# Side-chain choices in a minibinder for a bacterial nitroreductase domain

A lone phenylalanine sits in a loop at this binding site, in the company of two tyrosines, an acidic stretch of helix and several arginines. The site belongs to a bacterial nitroreductase domain-containing protein.

Target sequence: MITFSELLQKRRSIRDYESKDVPLEIVNEILKEATLAPSASNNQPCRFVIVNCKETINRLSDESKANLLQDFSQKKTSLSPEYVDLLKNEKFNVFYNAPCVIYIVGSSVVYSLDIDCALTASYIMLSAAQRGLGTCWIGLGAYIRDPKIKAEMGIPDSCRIVAPIIIGYPKAIPPPSERNAPKILRVISQAR

Starting minibinder, 64 residues: VSSEYDYSEDSPDPDVRELIRALKRYRRAGSKDDETFEELMRVIIRVGDFINFDEVIAHAFANE

Folding the sequences together gives this model.
């Protein structure tokens, strides 16, 4: 039995995975536990798309890379030259070799959507780590615009993608990164 | 003078330094060189507990 403190230490962003698939039952258990994350007014606005097909994952990487490069060429975003070059490389997959991507989406009109989905994503990452799985938040994978791809994913026009999370069995778990002590600006306590 | 939140090869964070150096080596080799691409991937796999890899790269865009 792993303690919560040990779980916090164990969780890492993993970018190199075994080829072994994640059973859908395990993904469903992780998502069920993720519903325990708090949300504004307990609205639970997060919706999930489970992509457990390598061909589709590759198409999503290609789609996202192409859209981000288009935004750059139209000056809608700024990217370093090295990043532009990496996105143009056909060998670069934004999802690395992950066997599964969980897209967290929700209605664009939900005031707290980003906060609620980020809390839910943290629960996904911890639940996965408890089961010996690795995860990583892949912001690069969020640029999905093709209507045919969105229809295949079941994403309604009223929803936006908040986070793609890759998940799989880690090939290796990197050592923990050093963390700075918390930066406490002030402690306000009752005077004596 | 470097800053605490420097996203360049002068960053005080060794993971950021290693990543930016590997990215620059990849670019200097012509950005299609298999050897430097594979080294970049090994670095990305090894370094840090990064989320939003694009945020590190985006902050480096000021060098354009």
């Amino acid at each position: 039995m792993i303690t919560f403190s040990e779980l916090l230490q164990k969780r890492r962003s993993i970018r190199d995975y075994e080829s072994k698939d994640v059973p859908l039952e395990i993904v469903n258990e992780i998502l069920k536990e993720a519903t325990l994350a708090p949300s504004a007014s307990n609205n639970q606005p997060c919706r999930f798309v489970i992509v457990n097909c390598k061909e589709t994952i590759n198409r999503l990487s290609d789609e996202s890379k192409a859209n981000l490069l288009q935004d750059f060429s139209q000056k809608k975003t700024s990217l370093s030259p090295e990043y532009v070059d990496l996105l143009k490389n056909e060998k670069f997959n934004v999802f690395y070799n992950a066997p599964c991507v969980i897209y967290i989406v929700g209605s664009s009109v939900v005031y707290s959507l980003d906060i609620d989905c980020a809390l839910t994503a943290s629960y996904i990452m911890l639940s996965a780590a408890q089961r010996g799985l690795g995860t990583c938040w892949i912001g690069l994978g969020a640029y999905i615009r093709d209507p045919k791809i969105k229809a295949e994913m079941g994403i309604p026009d009223s929803c936006r993608i908040v986070a793609p999370i890759i998940i799989g069995y880690p090939k290796a778990i990197p050592p923990p990164s050093e963390r700075n002590a918390p930066k406490i600006l002030r402690v306000i306590s009752q005077a004596r | 003078v470097s800053s605490e939140y420097d996203y360049s090869e002068d960053s005080p964070d060794p993971d950021v330094r290693e990543l930016i150096r590997a990215l620059k080596r990849y670019r200097r080799a012509g950005s299609k060189d298999d050897e430097t691409f594979e080294e970049l991937m090994r670095v990305i796999i090894r370094v840090g507990d990064f989320i939003n890899f694009d945020e590190v790269i985006a902050h480096a865009f000021a060098n354009e």

Every structure and outcome here comes from prediction, not measurement. Replacements are always in the binder, and target residues are identified as such.

1. What does Y26F/F61L do? It is predicted to be tolerated, scoring about level with the start, which remains the running best. Without its hydroxyl, residue 26 in helix 1 loses a hydrogen bond to target N89, but the ring still rests against target D85 and L86. In helix 3, leucine takes over the contact with target S80.

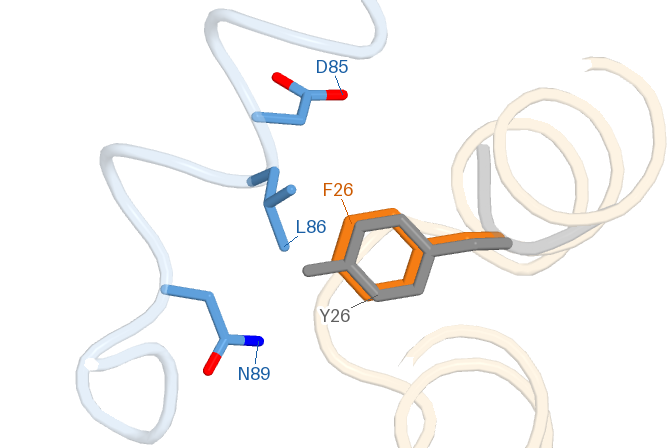
Y26F beside target D85, L86 and N89, with the old side chain gray, the new one orange and target residues blue. The close-ups each come from a single predicted structure, whose polar contacts are dashed; the text goes by what most predictions agree on, which may be fewer bonds.

2. How does D34Y/F50S fare? It is predicted to diminish binding and is dropped. Tyrosine in helix 2 cannot keep the salt bridge from D34 to target K91. Loop residue 50 loses its backbone hydrogen bonds to target S13 and R15 and only grazes target S177. Either loss could be responsible.

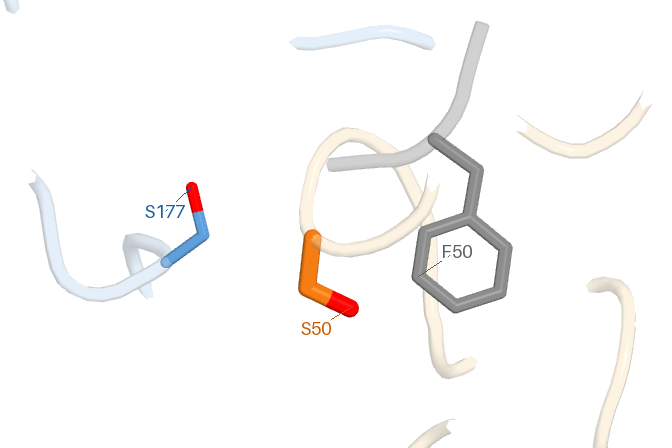
F50S near target S177, with the old binder laid onto the new pose.

3. What follows from S31G/E55Q? This variant scores above the start and becomes the running best. E55 in helix 3 had no lasting contact, whereas glutamine lies against target G139 and L140 and hydrogen-bonds to target Y143. A neutral amide may suit this uncharged patch better than a carboxylate. Loop residue 31 gives up its hydrogen bond to target D85, and the two effects cannot be separated.

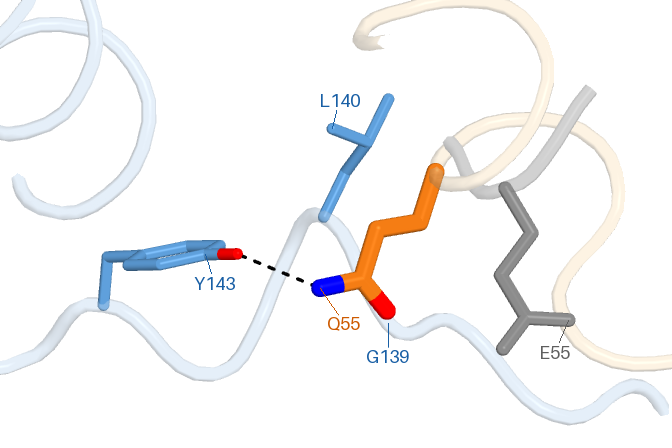
E55Q with target G139, L140 and Y143, the old binder overlaid on the new pose.

4. What about I44D/G48L/F50W/A58V? The set is predicted to destabilize the complex and is not kept. The binder shifts, and residue 58 in helix 3 loses its backbone hydrogen bonds to target S80 and its packing against target Y83, perhaps because valine needs more room. D44 in helix 2 gains a hydrogen bond to target Y96, while loop residues L48 and W50 make backbone hydrogen bonds to target R15 and S13, respectively.

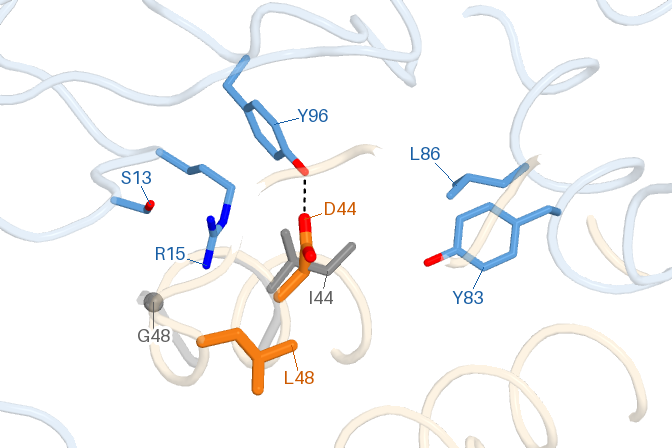
I44D and G48L among target S13, R15, Y83, L86 and Y96.

5. Where does K24Y/F53A rank? It scores below the running best. Residue 24 in helix 1 loses a faint contact with target E82, and residue 53 in helix 3 only brushes target R15, before and after. These contacts do not explain the decline.

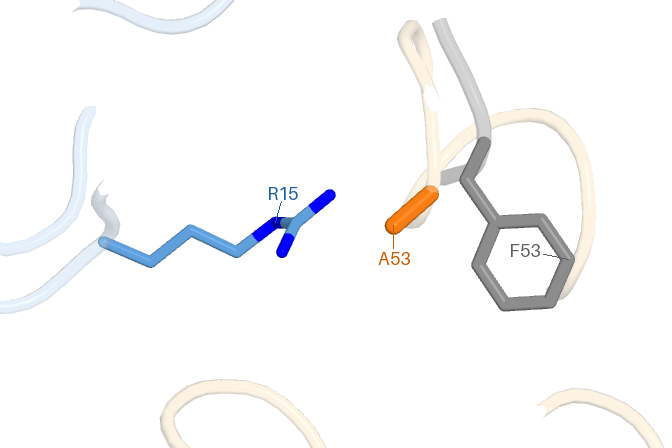
F53A beside target R15.

6. What is the effect of R27V/D54S? The pair is predicted to be damaging and is set aside. Valine in helix 1 removes the salt bridge to target D85. Serine in helix 3 loses the aspartate's hydrogen bonds to target Y83 and Y96, and the binder shifts. Both new side chains are shorter and uncharged, and plausibly cannot hold the old partners.

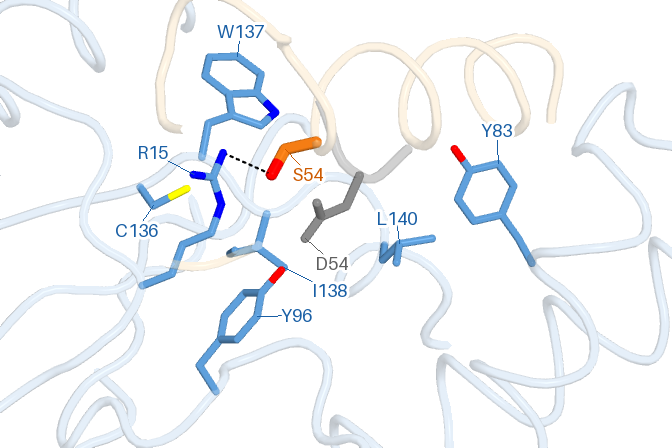
D54S with nearby target residues, including Y83, Y96, I138 and L140.

7. How does I57L/F61L compare? It is predicted to leave binding about unchanged, so the running best stays. L57 in helix 3 meets target Y83 as isoleucine did, suggesting that either aliphatic shape serves. Residue 61 remains at the fringe, near target S80.

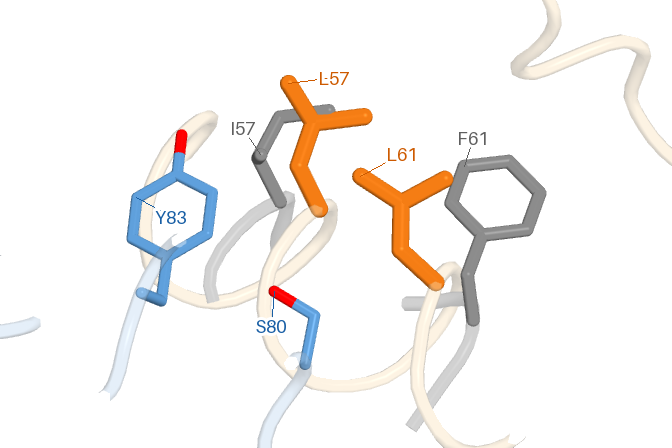
I57L and F61L with target S80 and Y83.

8. What comes of L23K/A58T? Binding is predicted to diminish, and neither replacement is kept. Lysine in helix 1 still touches target E82 but loses target Y83. Threonine, like valine earlier, forfeits the backbone hydrogen bonds from residue 58 to target S80, again hinting at limited room. Binder I57 also parts from target Y83.

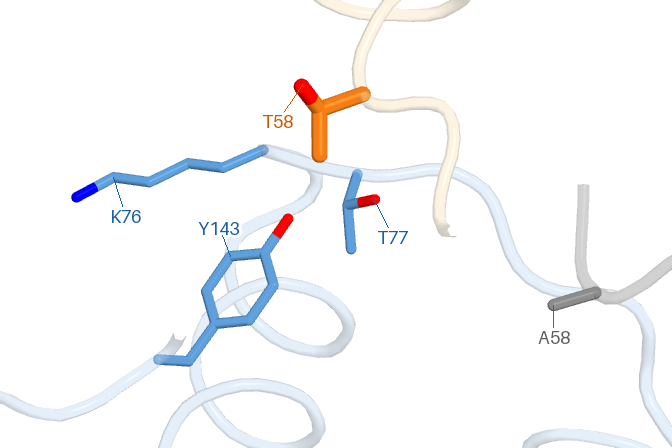
A58T near target K76, T77 and Y143, with the old binder superimposed on the new pose.

9. What happens with F37G/M41Q? The variant scores far below the running best, and the binder can no longer be placed reliably. In helix 2, F37 had nestled among target L86, N89, K91 and F92, while M41 lay against target F92 and Y96. Together the replacements probably strip away a hydrophobic anchor.

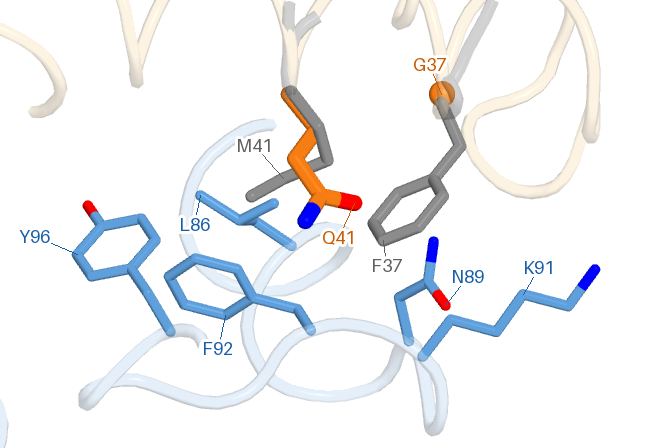
F37G and M41Q with target L86, N89, K91, F92 and Y96.

10. How does the complex respond to L23W/Y26F/V47A/F50N? The set is predicted to stabilize it, and all four enter the running best. In a shifted pose, W23 covers target Y83 and L86 and hydrogen-bonds to the backbone of target E82, which a leucine side chain cannot do. N50 settles against target S177, A47 loses a backbone hydrogen bond to target R15, and binder R27 moves its salt bridge from target D85 to E82. W23 and N50 are plausible contributors, though neither is tested alone.

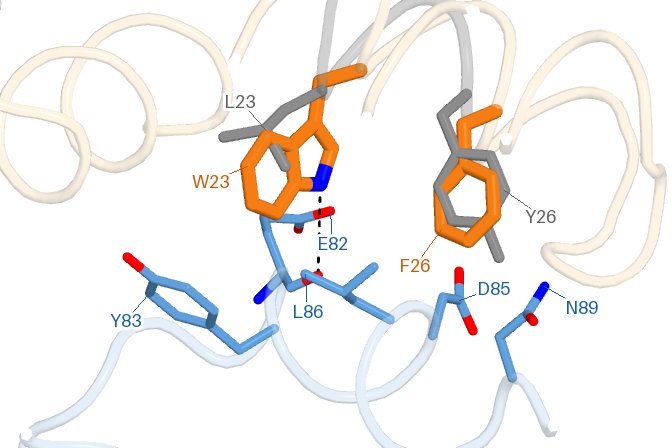
Y26F and L23W beside target E82, Y83, D85, L86 and N89.

11. What does F37I/E38R/I44S/I57K do? It is predicted to be severely damaging and is discarded, with no dependable binding position left. E38 had no stable target contact, but the other replacements alter hydrophobic side chains that faced target F92, Y96 and Y83. Disturbing all these aromatic contacts at once is a likely cause.

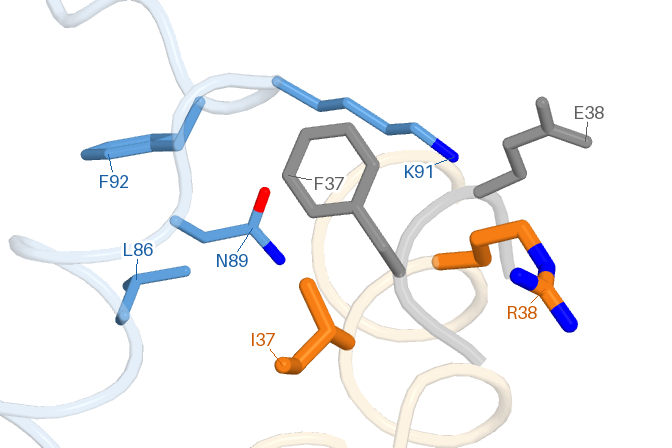
F37I and E38R with target L86, N89, K91 and F92.

12. Where does F53I/D54E land? It is predicted to boost binding and becomes the running best. Glutamate gives up a hydrogen bond to target Y83 but stays against the ring and reaches target L79, possibly thanks to its extra methylene. I53 only skims target R15, where phenylalanine had packed. The contacts explain the gain only in part.

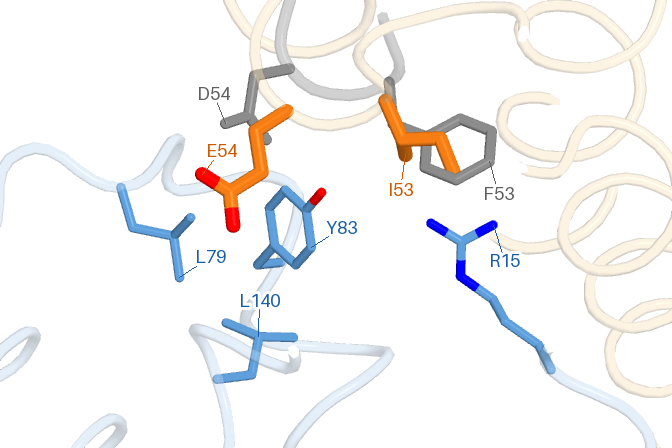
D54E and F53I among target R15, L79, Y83 and L140.

13. What results from I44Q/A47W/G48D/A58L? The variant scores far below the running best. D48 gains a salt bridge to target R179 and hydrogen bonds to target S177. However, residue 44 leaves target Y96, and binder W23 loses its hydrogen bond to target E82. The new polar contacts apparently do not repay the disruption.

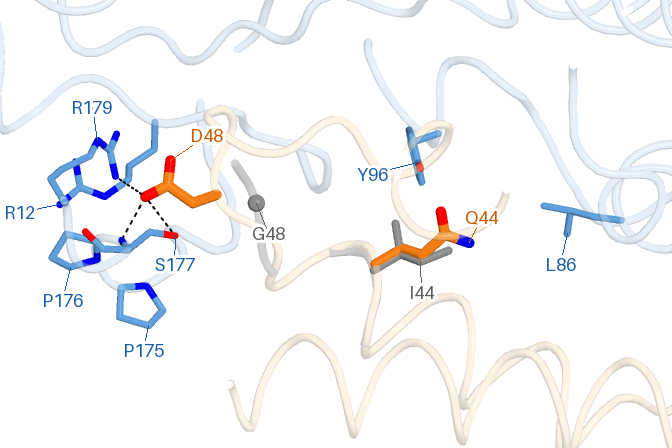
G48D and I44Q with target residues including R12, Y96, S177 and R179.

14. How does F26E/I53V fare? It is predicted to destabilize the complex greatly and is dropped. E26 hydrogen-bonds to target N89, as tyrosine once did, but loses the ring's packing on target D85 and L86. Its charge may also be unwelcome near that aspartate. Residue 53 stays peripheral, making position 26 the likelier cause.

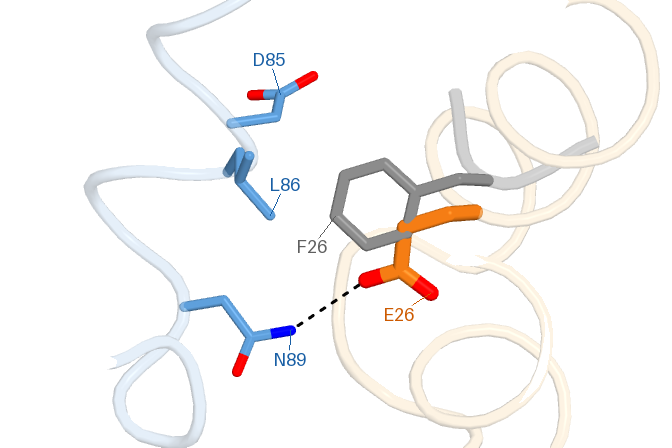
F26E beside target D85, L86 and N89.

15. What about I57H/A58L? This pair is predicted to diminish binding, so the running best stands. Histidine leaves target E82 and Y83 for target L79, and L58 finds no steady partner. Farther away, binder D49 and N50 lose their polar links to target R12, suggesting that changes in helix 3 can reach the loop.

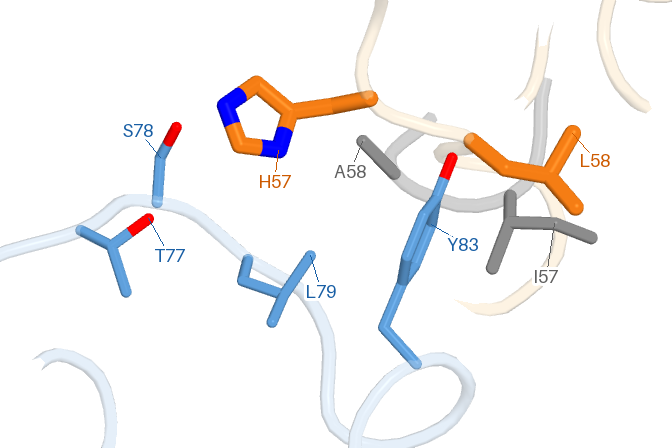
I57H and A58L near target T77, S78, L79 and Y83, with the old binder laid over the new pose.

16. What is the effect of I45R/N50F? It is predicted to be strongly damaging and is not kept. N50 had hydrogen-bonded to target R12 and the backbone of target P175 and S177, whereas phenylalanine has no amide and holds no contact. R45 in helix 2 keeps target D16 but loses target R15, possibly through charge repulsion.

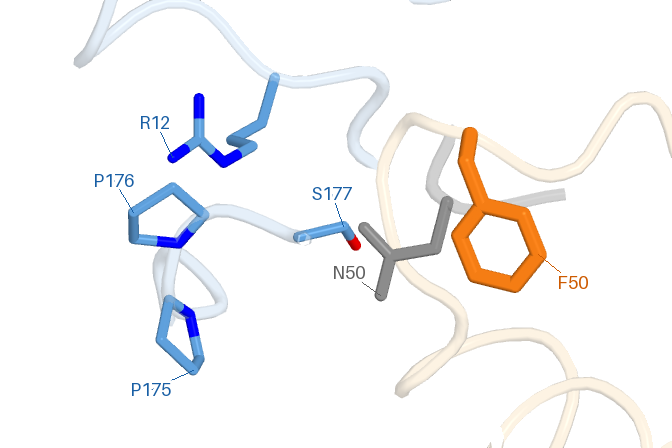
N50F with target R12, P175, P176 and S177.

17. How does I44V/G48Y compare? It scores far below the running best. Valine still meets target Y96, while residue 48 trades its backbone hydrogen bond to target R15 for packing. Binder N50 also loses packing against target S177. The loop may need glycine's small size or backbone freedom, which would fit the leucine and aspartate variants too, although each also changes position 44.

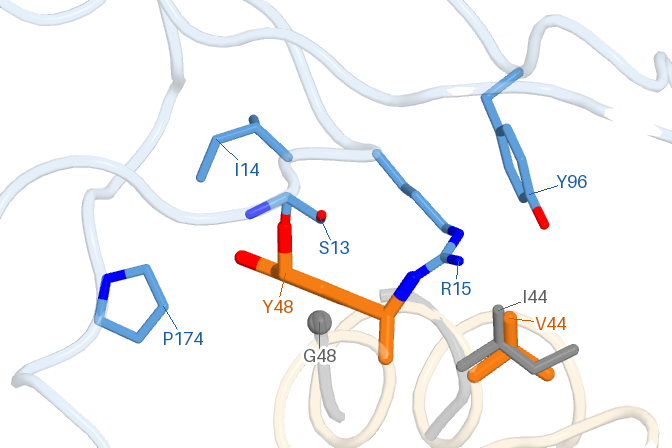
G48Y and I44V among target S13, I14, R15, Y96 and P174.

The overall best is variant 12, which carries L23W/Y26F/S31G/V47A/F50N/F53I/D54E/E55Q and scores far above the start, with a confidently predicted interface.

Final sequence: VSSEYDYSEDSPDPDVRELIRAWKRFRRAGGKDDETFEELMRVIIRAGDNINIEQVIAHAFANE

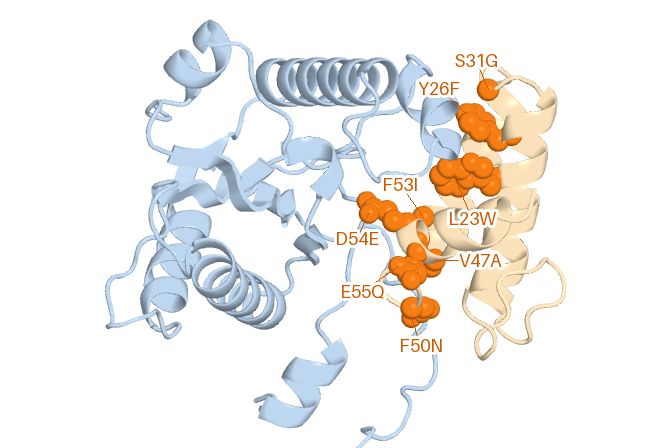
The whole final complex, with the target pale blue, the binder pale orange and side chains that differ from the start as orange spheres.

The predictions favor a binder that covers the target's exposed hydrophobic side chains. Aromatic rings suit positions 23 and 26, against the helix bearing target Y83 and L86. Binder F37 and M41 cover target F92, I44 meets target Y96, and isoleucine or leucine at 57 joins E54 against target Y83.

Around this core, the favored contacts are polar: binder R27 pairs with target E82, and binder D34 with target K91. In the binder's loop, glycine at 48 offers a backbone hydrogen bond to target R15, aspartate at 49 pairs with target R11 and R12, and asparagine at 50 bonds to the backbone of target P175 and S177.

Because replacements always come in groups, the cautions are inferences. The predictions favor avoiding a smaller side chain at 37, charge at 23 or 26, polar residues at 44 or 57, an aromatic ring at 50, and anything larger than glycine at 48 or alanine at 58.